# Recognizing a charged and apolar surface on PqqD

The bacterial pyrroloquinoline quinone biosynthesis peptide chaperone PqqD posed a problem of mixed chemistry. Its binding site placed apolar side chains and a strand edge among charged groups, many of them arginines. A partner had to bury the former without stranding the latter.

Target sequence: MEISPVPNDGAAADPAATPRPTPPAVPPSGHPALSRHVRMRFDRTRERYVLLGPESVIVLNPTGADILGLCDGQRTVSDVAAELQGRYDRVVDDEVATFLARLVANRCVEIDDGP

Starting minibinder, 93 residues: PSKKIIKKLYKFVEKAENAKSKKELIKILKDFKKFLKKEGLPLKPGPEDFYSYRLGEPIAREEIEKQLDDVEEYKELVVSFFKEIIKEIEKQQ

Computed backbone of the complex, before any changes:
Amino acid sequence: MEISPVPNDGAAADPAATPRPTPPAVPPSGHPALSRHVRMRFDRTRERYVLLGPESVIVLNPTGADILGLCDGQRTVSDVAAELQGRYDRVVDDEVATFLARLVANRCVEIDDGP
Amino acid sequence: PSKKIIKKLYKFVEKAENAKSKKELIKILKDFKKFLKKEGLPLKPGPEDFYSYRLGEPIAREEIEKQLDDVEEYKELVVSFFKEIIKEIEKQQ
Repeated sequence: MEISPVPNDGAAADPAATPRPTPPAVPPSGHPALSRHVRMRFDRTRERYVLLGPESVIVLNPTGADILGLCDGQRTVSDVAAELQGRYDRVVDDEVATFLARLVANRCVEIDDGP
Repeated sequence: PSKKIIKKLYKFVEKAENAKSKKELIKILKDFKKFLKKEGLPLKPGPEDFYSYRLGEPIAREEIEKQLDDVEEYKELVVSFFKEIIKEIEKQQ
């Protein structure tokens, strides 16, 4: 009188939607700058930096504001990452590159290869 | 796109340069986007805003009016936006 247990029927449900594709990586030697049709400004009401475009306002988190504040067209992507690495006491290279790639795809940042 | 369509796109730049109020600029921006849609011209879609929760949230158009009180500053943004889009459309000919 032994009954074998039925196998677990926890077959995966149709999974959550696929993550959005990662935009192409930006070159580390590129020189990021804000696009001419956006402005970065401090919003005193929110105590956060905002990115102002012709159709939208994006409230920046502190990391986003730090990255964009260094995007002066003179620093390379590598320079931006190196400067932030000292601030956060951690490796930030991938995060900076990913953030900038997404902003390029959204036309908020332009990358100039420079001299 | 035809040379006539490109010429019409550049007329939007002239309209924006000559605008006298933020309300006028907002209307011109709306009309530009309608024209692109009507002509089947892409406003090149960026990815969806990957950062709505990492950057914060996009906020409504009336926040633009609060943040950009200077009509000439807003005009510069709109004109630069039109020129960038038109150049991209011309490049894809």

All structures and changes in binding described here were computed, not measured. Each mutant was built on the running best, and its substitutions, numbered on the binder, were carried forward only if it improved on that design.

## Pro47 to Phe and Gln67 to Leu

Versus the running best, initially the starting design, this mutant was predicted to bind better, and it took over. Helical Gln67 had hydrogen-bonded to target Asp43 and lain against Leu52. Leu67 packed against both, reached Val57 and made a backbone hydrogen bond to Arg41. Loop residue Phe47 found no lasting contact, so apolar burial at 67 was the likelier cause.

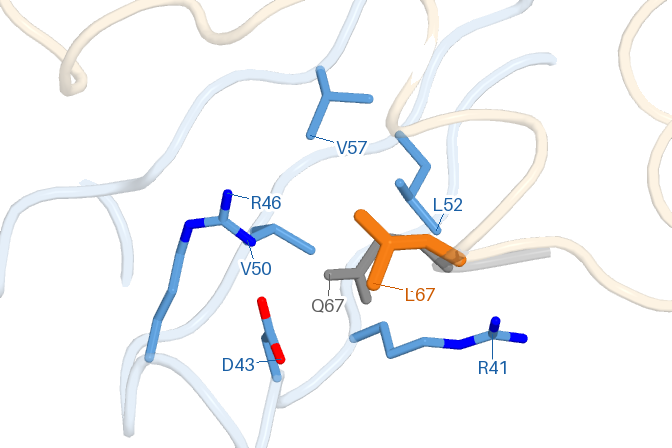
Gln67 to Leu, with the old side chain gray, the new one orange, and target residues including Asp43, Leu52 and Val57 blue. The close-ups each come from a single predicted structure, whose polar contacts are dashed; the discussion ignores those that don't recur across predictions.

## Leu55 to Trp and Glu63 to Pro

For this pair, predicted binding was lower. The bulky Trp55 left target Phe99 for Thr63, Ile67 and Glu95, while Pro63, a poor helix former, gave up a salt bridge to target Arg46. The pose shifted, losing backbone hydrogen bonds to target Val59 and Asn61.

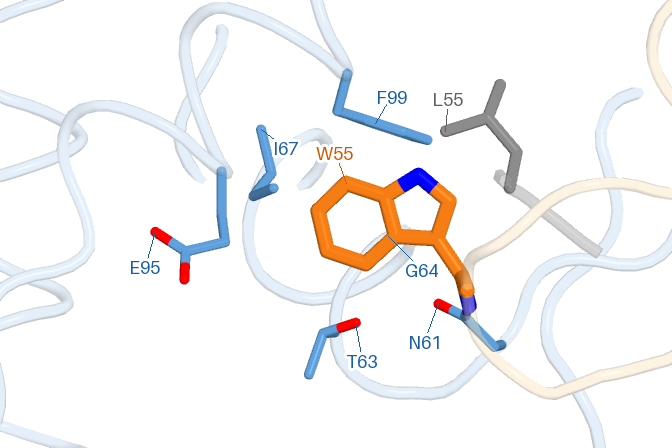
Leu55 to Trp near target Thr63, Ile67, Glu95 and Phe99, with the old binder overlaid on the new pose.

## Ile59 to Tyr and Leu77 to Asp

Relative to the running best, these substitutions made the predicted interaction far weaker, leaving no reliable bound structure. Ile59 had rested on target Val57 and Val59, and Leu77 on His37, Val38 and Arg39. Crowding by tyrosine or burial of a carboxylate could each have been responsible.

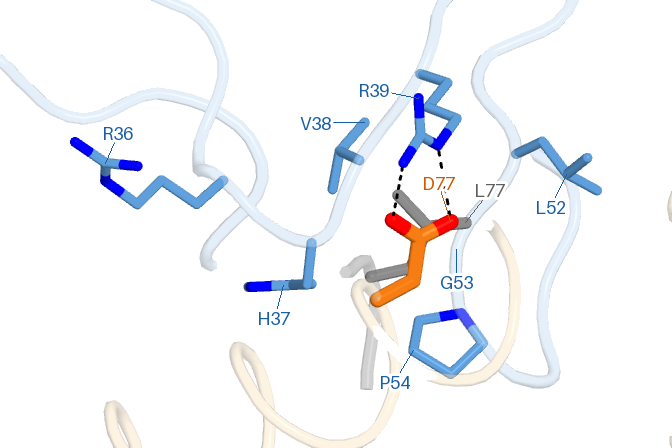
Leu77 to Asp beside target His37, Val38 and Arg39.

## Ser52 to His and Leu67 to Ile

This mutant was predicted to bind about equally well and was not retained. Ser52 had only grazed target Ile58, and histidine made no persistent contact. Ile67 kept target Asp43 and Leu52, traded Val57 for Val50 and lost the Arg41 hydrogen bond, suggesting that either aliphatic isomer could serve.

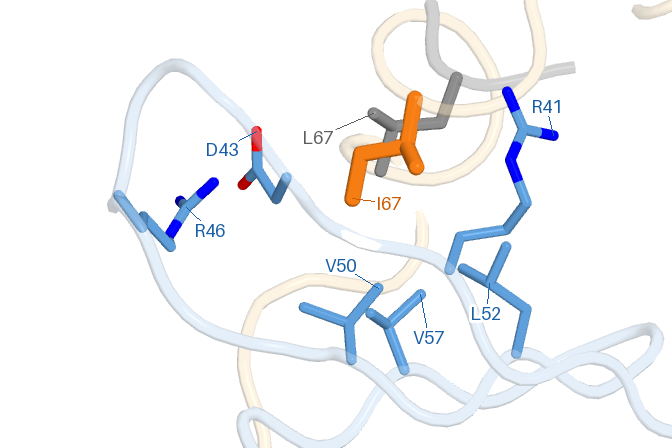
Leu67 to Ile among target Asp43, Val50, Leu52 and Val57.

## Tyr51 to Gln and Tyr74 to Leu

Here computed binding was lower. Neither residue at loop position 51 engaged the target consistently. Leu74 still lay against target Pro54 but lacked the hydroxyl with which tyrosine had bonded to its backbone, a plausible source of the loss.

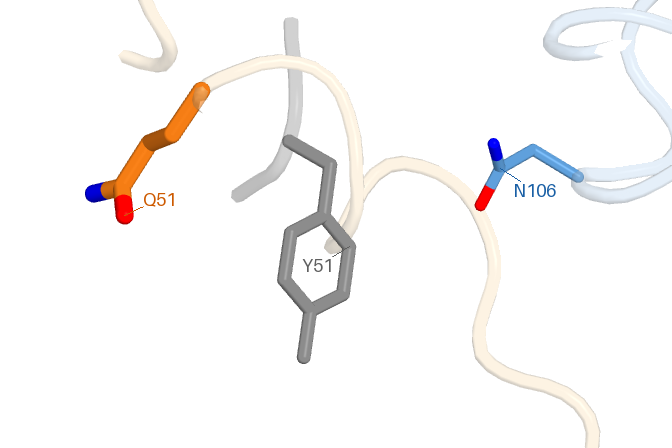
Tyr51 to Gln with target Asn106.

## Leu67 to Glu and Glu88 to Met

These changes made the modelled interaction far weaker, and the binder could not be placed with confidence. Glu67 would have brought negative charge beside target Asp43 and the apolar Leu52 and Val57. Met88 also removed a salt bridge to target Arg107.

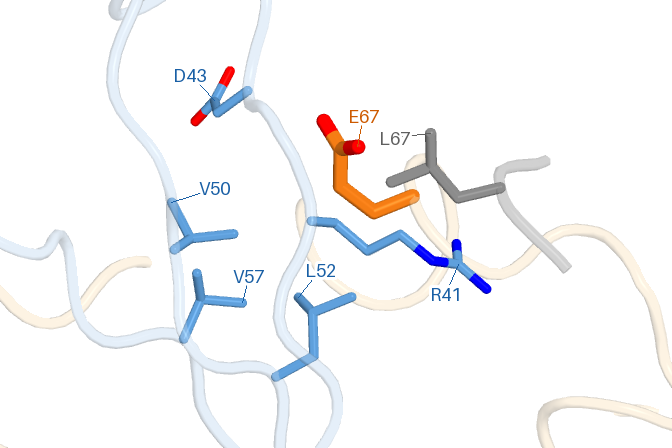
Leu67 to Glu near target Asp43, Leu52 and Val57.

## Arg54 to Ala and Ile59 to Lys

Versus the running best, this mutant was predicted to bind far worse, with no dependable pose. Arg54 had bonded to target Asn61 through backbone, which alanine retained in principle. Suspicion therefore fell more on Lys59, a charge introduced against target Val57 and Val59.

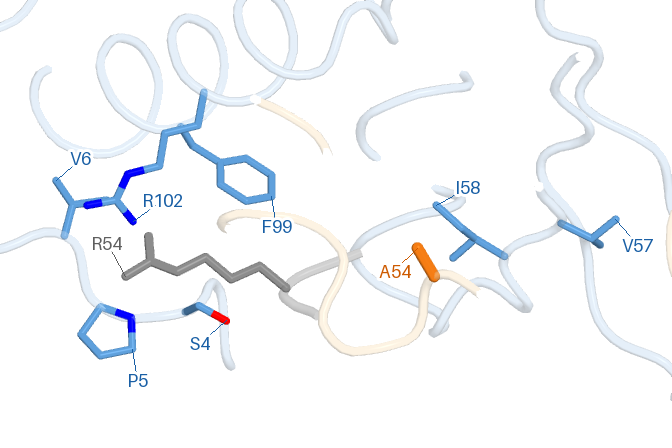
Arg54 to Ala, overlaid on the earlier pose, with target Val57, Ile58, Phe99 and Arg102.

## Leu29 to Thr and Ile59 to Met

For these helix substitutions, predicted binding was lower. The shorter Thr29 kept target Glu55 but lost Pro54. Met59 preserved isoleucine's contacts and added target Arg46, so any penalty there, perhaps from greater flexibility, was not evident in the contacts.

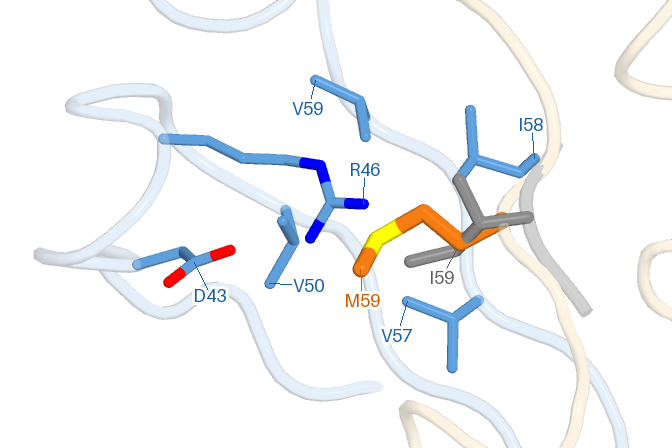
Ile59 to Met beside target Arg46, Val57 and Val59.

## Leu55 to Gln and Leu77 to Ala

This pair made the computed interaction far weaker, and no convincing complex emerged. Glutamine put a polar amide where leucine had met target Phe99, and alanine was probably too short to cover target His37, Val38 and Arg39.

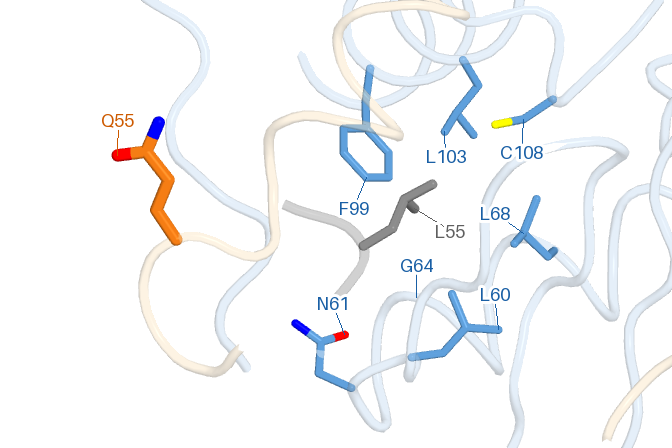
Leu55 to Gln, overlaid on the earlier pose, near target Asn61, Phe99 and Leu103.

## Pro58 to Val and Glu63 to Arg

This mutant was predicted to bind far worse, its placement uncertain. Pro58 had only brushed target Val57 and Ile58, though its rigidity may have shaped the binder's helix. Arg63 replaced a salt bridge to target Arg46 with a likely repulsion.

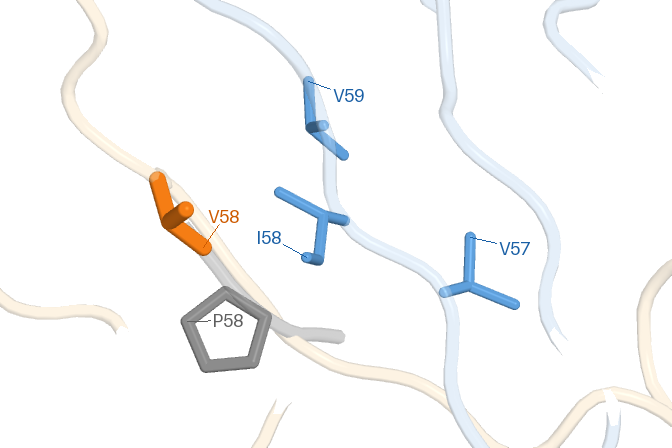
Pro58 to Val, overlaid on the earlier pose, beside target Val57, Ile58 and Val59.

## Tyr51 to Asp and Ser52 to Asn

For this mutant, predicted binding was higher, and it became the running best. Asp51 lightly touched target Ile58, where tyrosine had held no regular contact, and Asn52 moved from grazing Ile58 to grazing Asn106. Such faint contacts did not explain the gain.

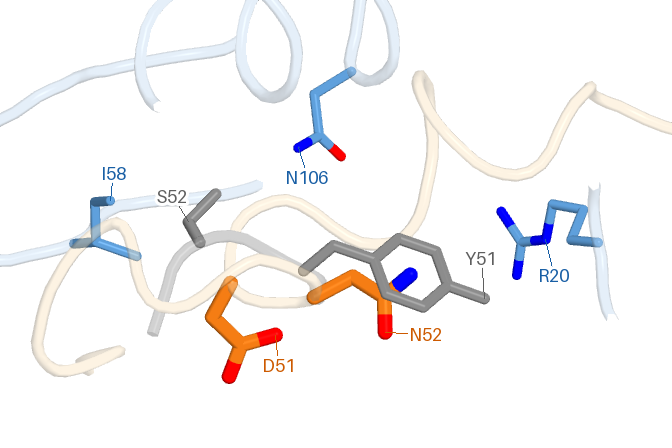
Tyr51 to Asp and Ser52 to Asn with target Arg20, Ile58 and Asn106.

## Phe81 to Arg and Glu88 to Phe

Relative to the running best, these helix substitutions made the predicted interaction weaker. Arg81 still met target His37 and Pro54, but put a charge where an apolar ring had been. Phe88 forfeited the salt bridge to target Arg107 and found no replacement.

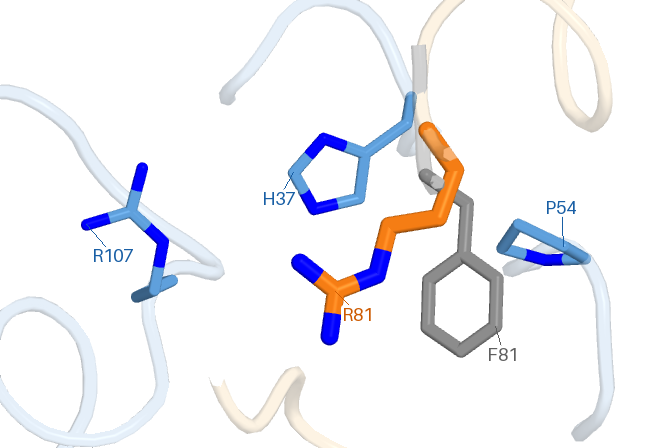
Phe81 to Arg with target His37, Pro54 and Arg107.

## Glu57 to Arg and Glu63 to Asp

This mutant was predicted to bind worse. Asp63 maintained the salt bridge to target Arg46, and Arg57 kept the loop's backbone pairing with target Val59. Arg57, however, now lay close to Arg46, suggesting electrostatic repulsion.

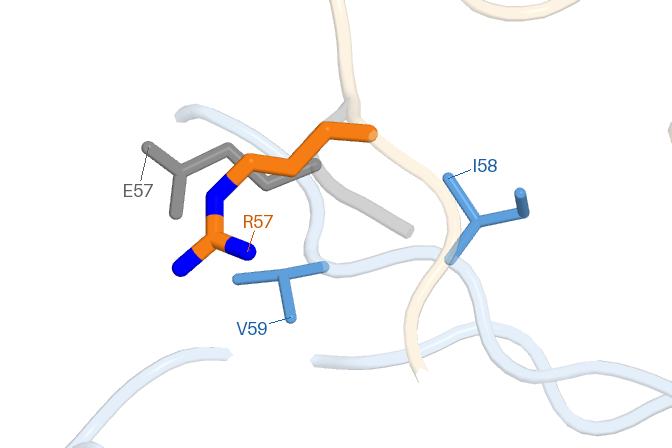
Glu57 to Arg beside target Ile58 and Val59.

## Glu63 to Leu and Leu77 to Met

Here computed binding was higher, giving a new running best. Leu63 abandoned the salt bridge to target Arg46 and packed against Asp43. The flexible Met77 kept target His37 and Arg39 and exchanged Val38 for Gly53 and Pro54. The pose also shifted, with binder Glu48 and Asp49 gaining hydrogen bonds to target Asn106 and binder Arg54 losing its bond to Asn61. The benefit may have belonged to this rearrangement as a whole.

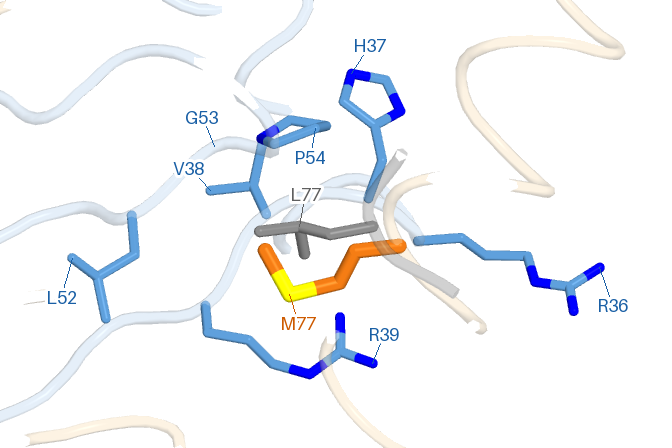
Leu77 to Met among target His37, Arg39, Gly53 and Pro54.

## Phe81 to Ile and Glu88 to Leu

This pair made the predicted interaction neither stronger nor weaker and was set aside. Ile81 held target His37 and Pro54 but lost Glu55, and Leu88 merely skimmed target Arg107. Neither the aromatic ring nor that salt bridge appeared essential.

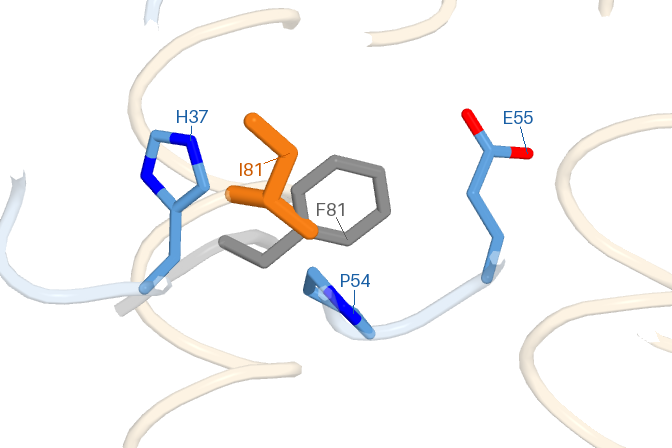
Phe81 to Ile near target His37, Pro54 and Glu55.

## Leu29 to Val and Lys66 to Arg

Versus the running best, this mutant was predicted to bind better, and it succeeded that design. Val29 kept target Glu55 and lost Pro54, as threonine had. Arg66 retained the salt bridge to target Asp43, remained near Arg46 and lost a hydrogen bond to Thr45. The gain may instead have arisen where binder Asn52 and Tyr53 settled against target Ile58 and Val59, although binder Phe47 and Glu48 lost contacts.

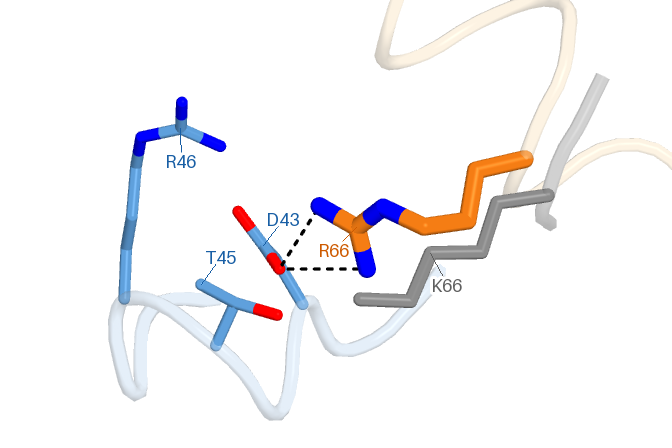
Lys66 to Arg with target Asp43, Thr45 and Arg46.

## Asp49 to Trp and Ile85 to Tyr

For this pair, predicted binding was far lower. Loop residue Asp49 had formed a salt bridge with target Arg102, and helical Ile85 had leaned on target Arg107. Neither aromatic replacement held a contact, and binder Phe47 lost its backbone hydrogen bond to target Asn106.

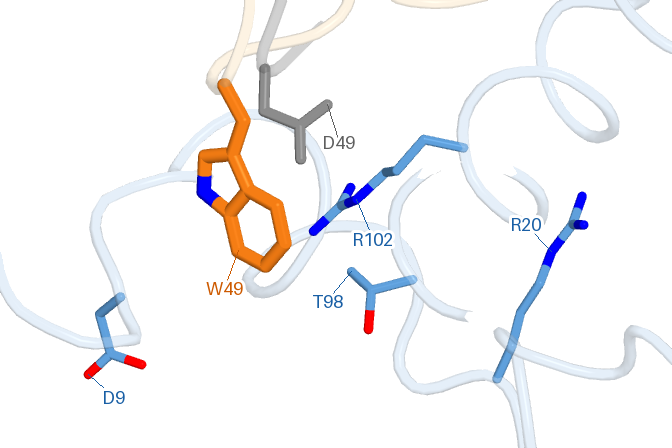
Asp49 to Trp with target Arg20, Thr98 and Arg102.

## Asp49 to Glu and Leu68 to Met

These substitutions made the modelled interaction weaker. Met68 reproduced leucine's packing against target Arg39 and Leu52. Glu49, one methylene longer than aspartate, left target Arg102 for Arg20, suggesting that the salt bridge depended on length as well as charge.

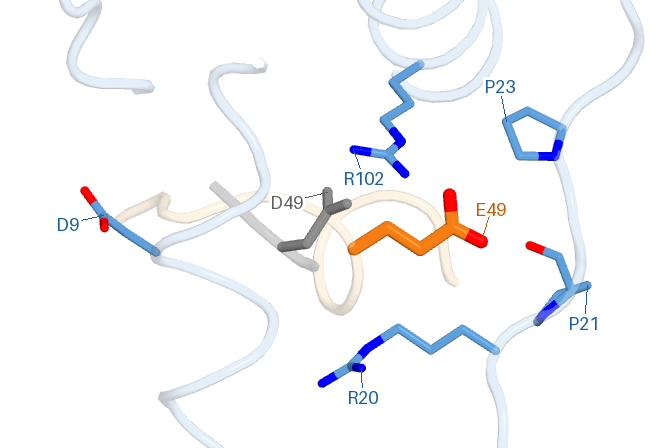
Asp49 to Glu with target Arg20 and Arg102.

## The final design and its site

The overall best was the mutant that introduced Val29 and Arg66, which also carried Phe47, Asp51, Asn52, Leu63, Leu67 and Met77. It was predicted to bind far better than the starting design, with a confidently modelled interface.

Final sequence: PSKKIIKKLYKFVEKAENAKSKKELIKIVKDFKKFLKKEGLPLKPGFEDFDNYRLGEPIARELIERLLDDVEEYKEMVVSFFKEIIKEIEKQQ

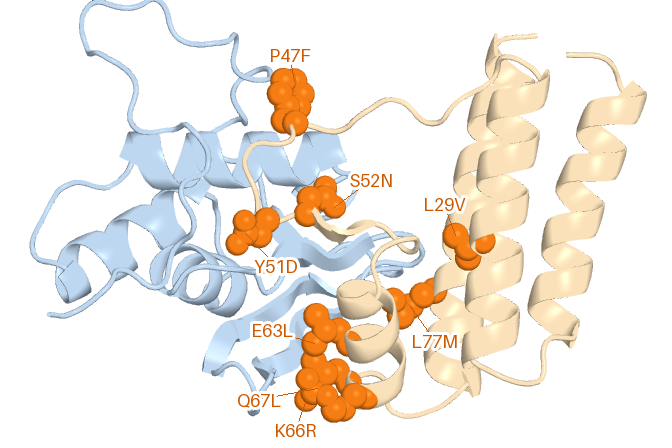
The final complex, with the target pale blue, the binder pale orange and side chains that differ from the start as orange spheres.

Because substitutions came in pairs, individual preferences remained inferences. The predictions favored an apolar center: leucine or isoleucine at binder position 67 near target Asp43, leucine or methionine at 77 over His37 and Arg39, and phenylalanine or isoleucine at 81 against Pro54. They also favored keeping Leu55 and Ile59. Backbone pairing with the target strand was present at both start and finish, but changed register, with binder Asp51, Tyr53 and Leu55 finally bonding to target Val59, Val57 and Glu55.

Around this center, the predictions favored well-placed polar groups: binder Asp49 against target Arg102, Arg66 against Asp43, and the Tyr74 hydroxyl on the Pro54 backbone. Salt bridges from binder positions 63 and 88 appeared dispensable. The features to avoid were charge at the packing positions 59, 67, 77 and 81, truncation at 77, bulky aromatics at 49, 55, 59 and 85, and arginine at 57 or 63 near target Arg46.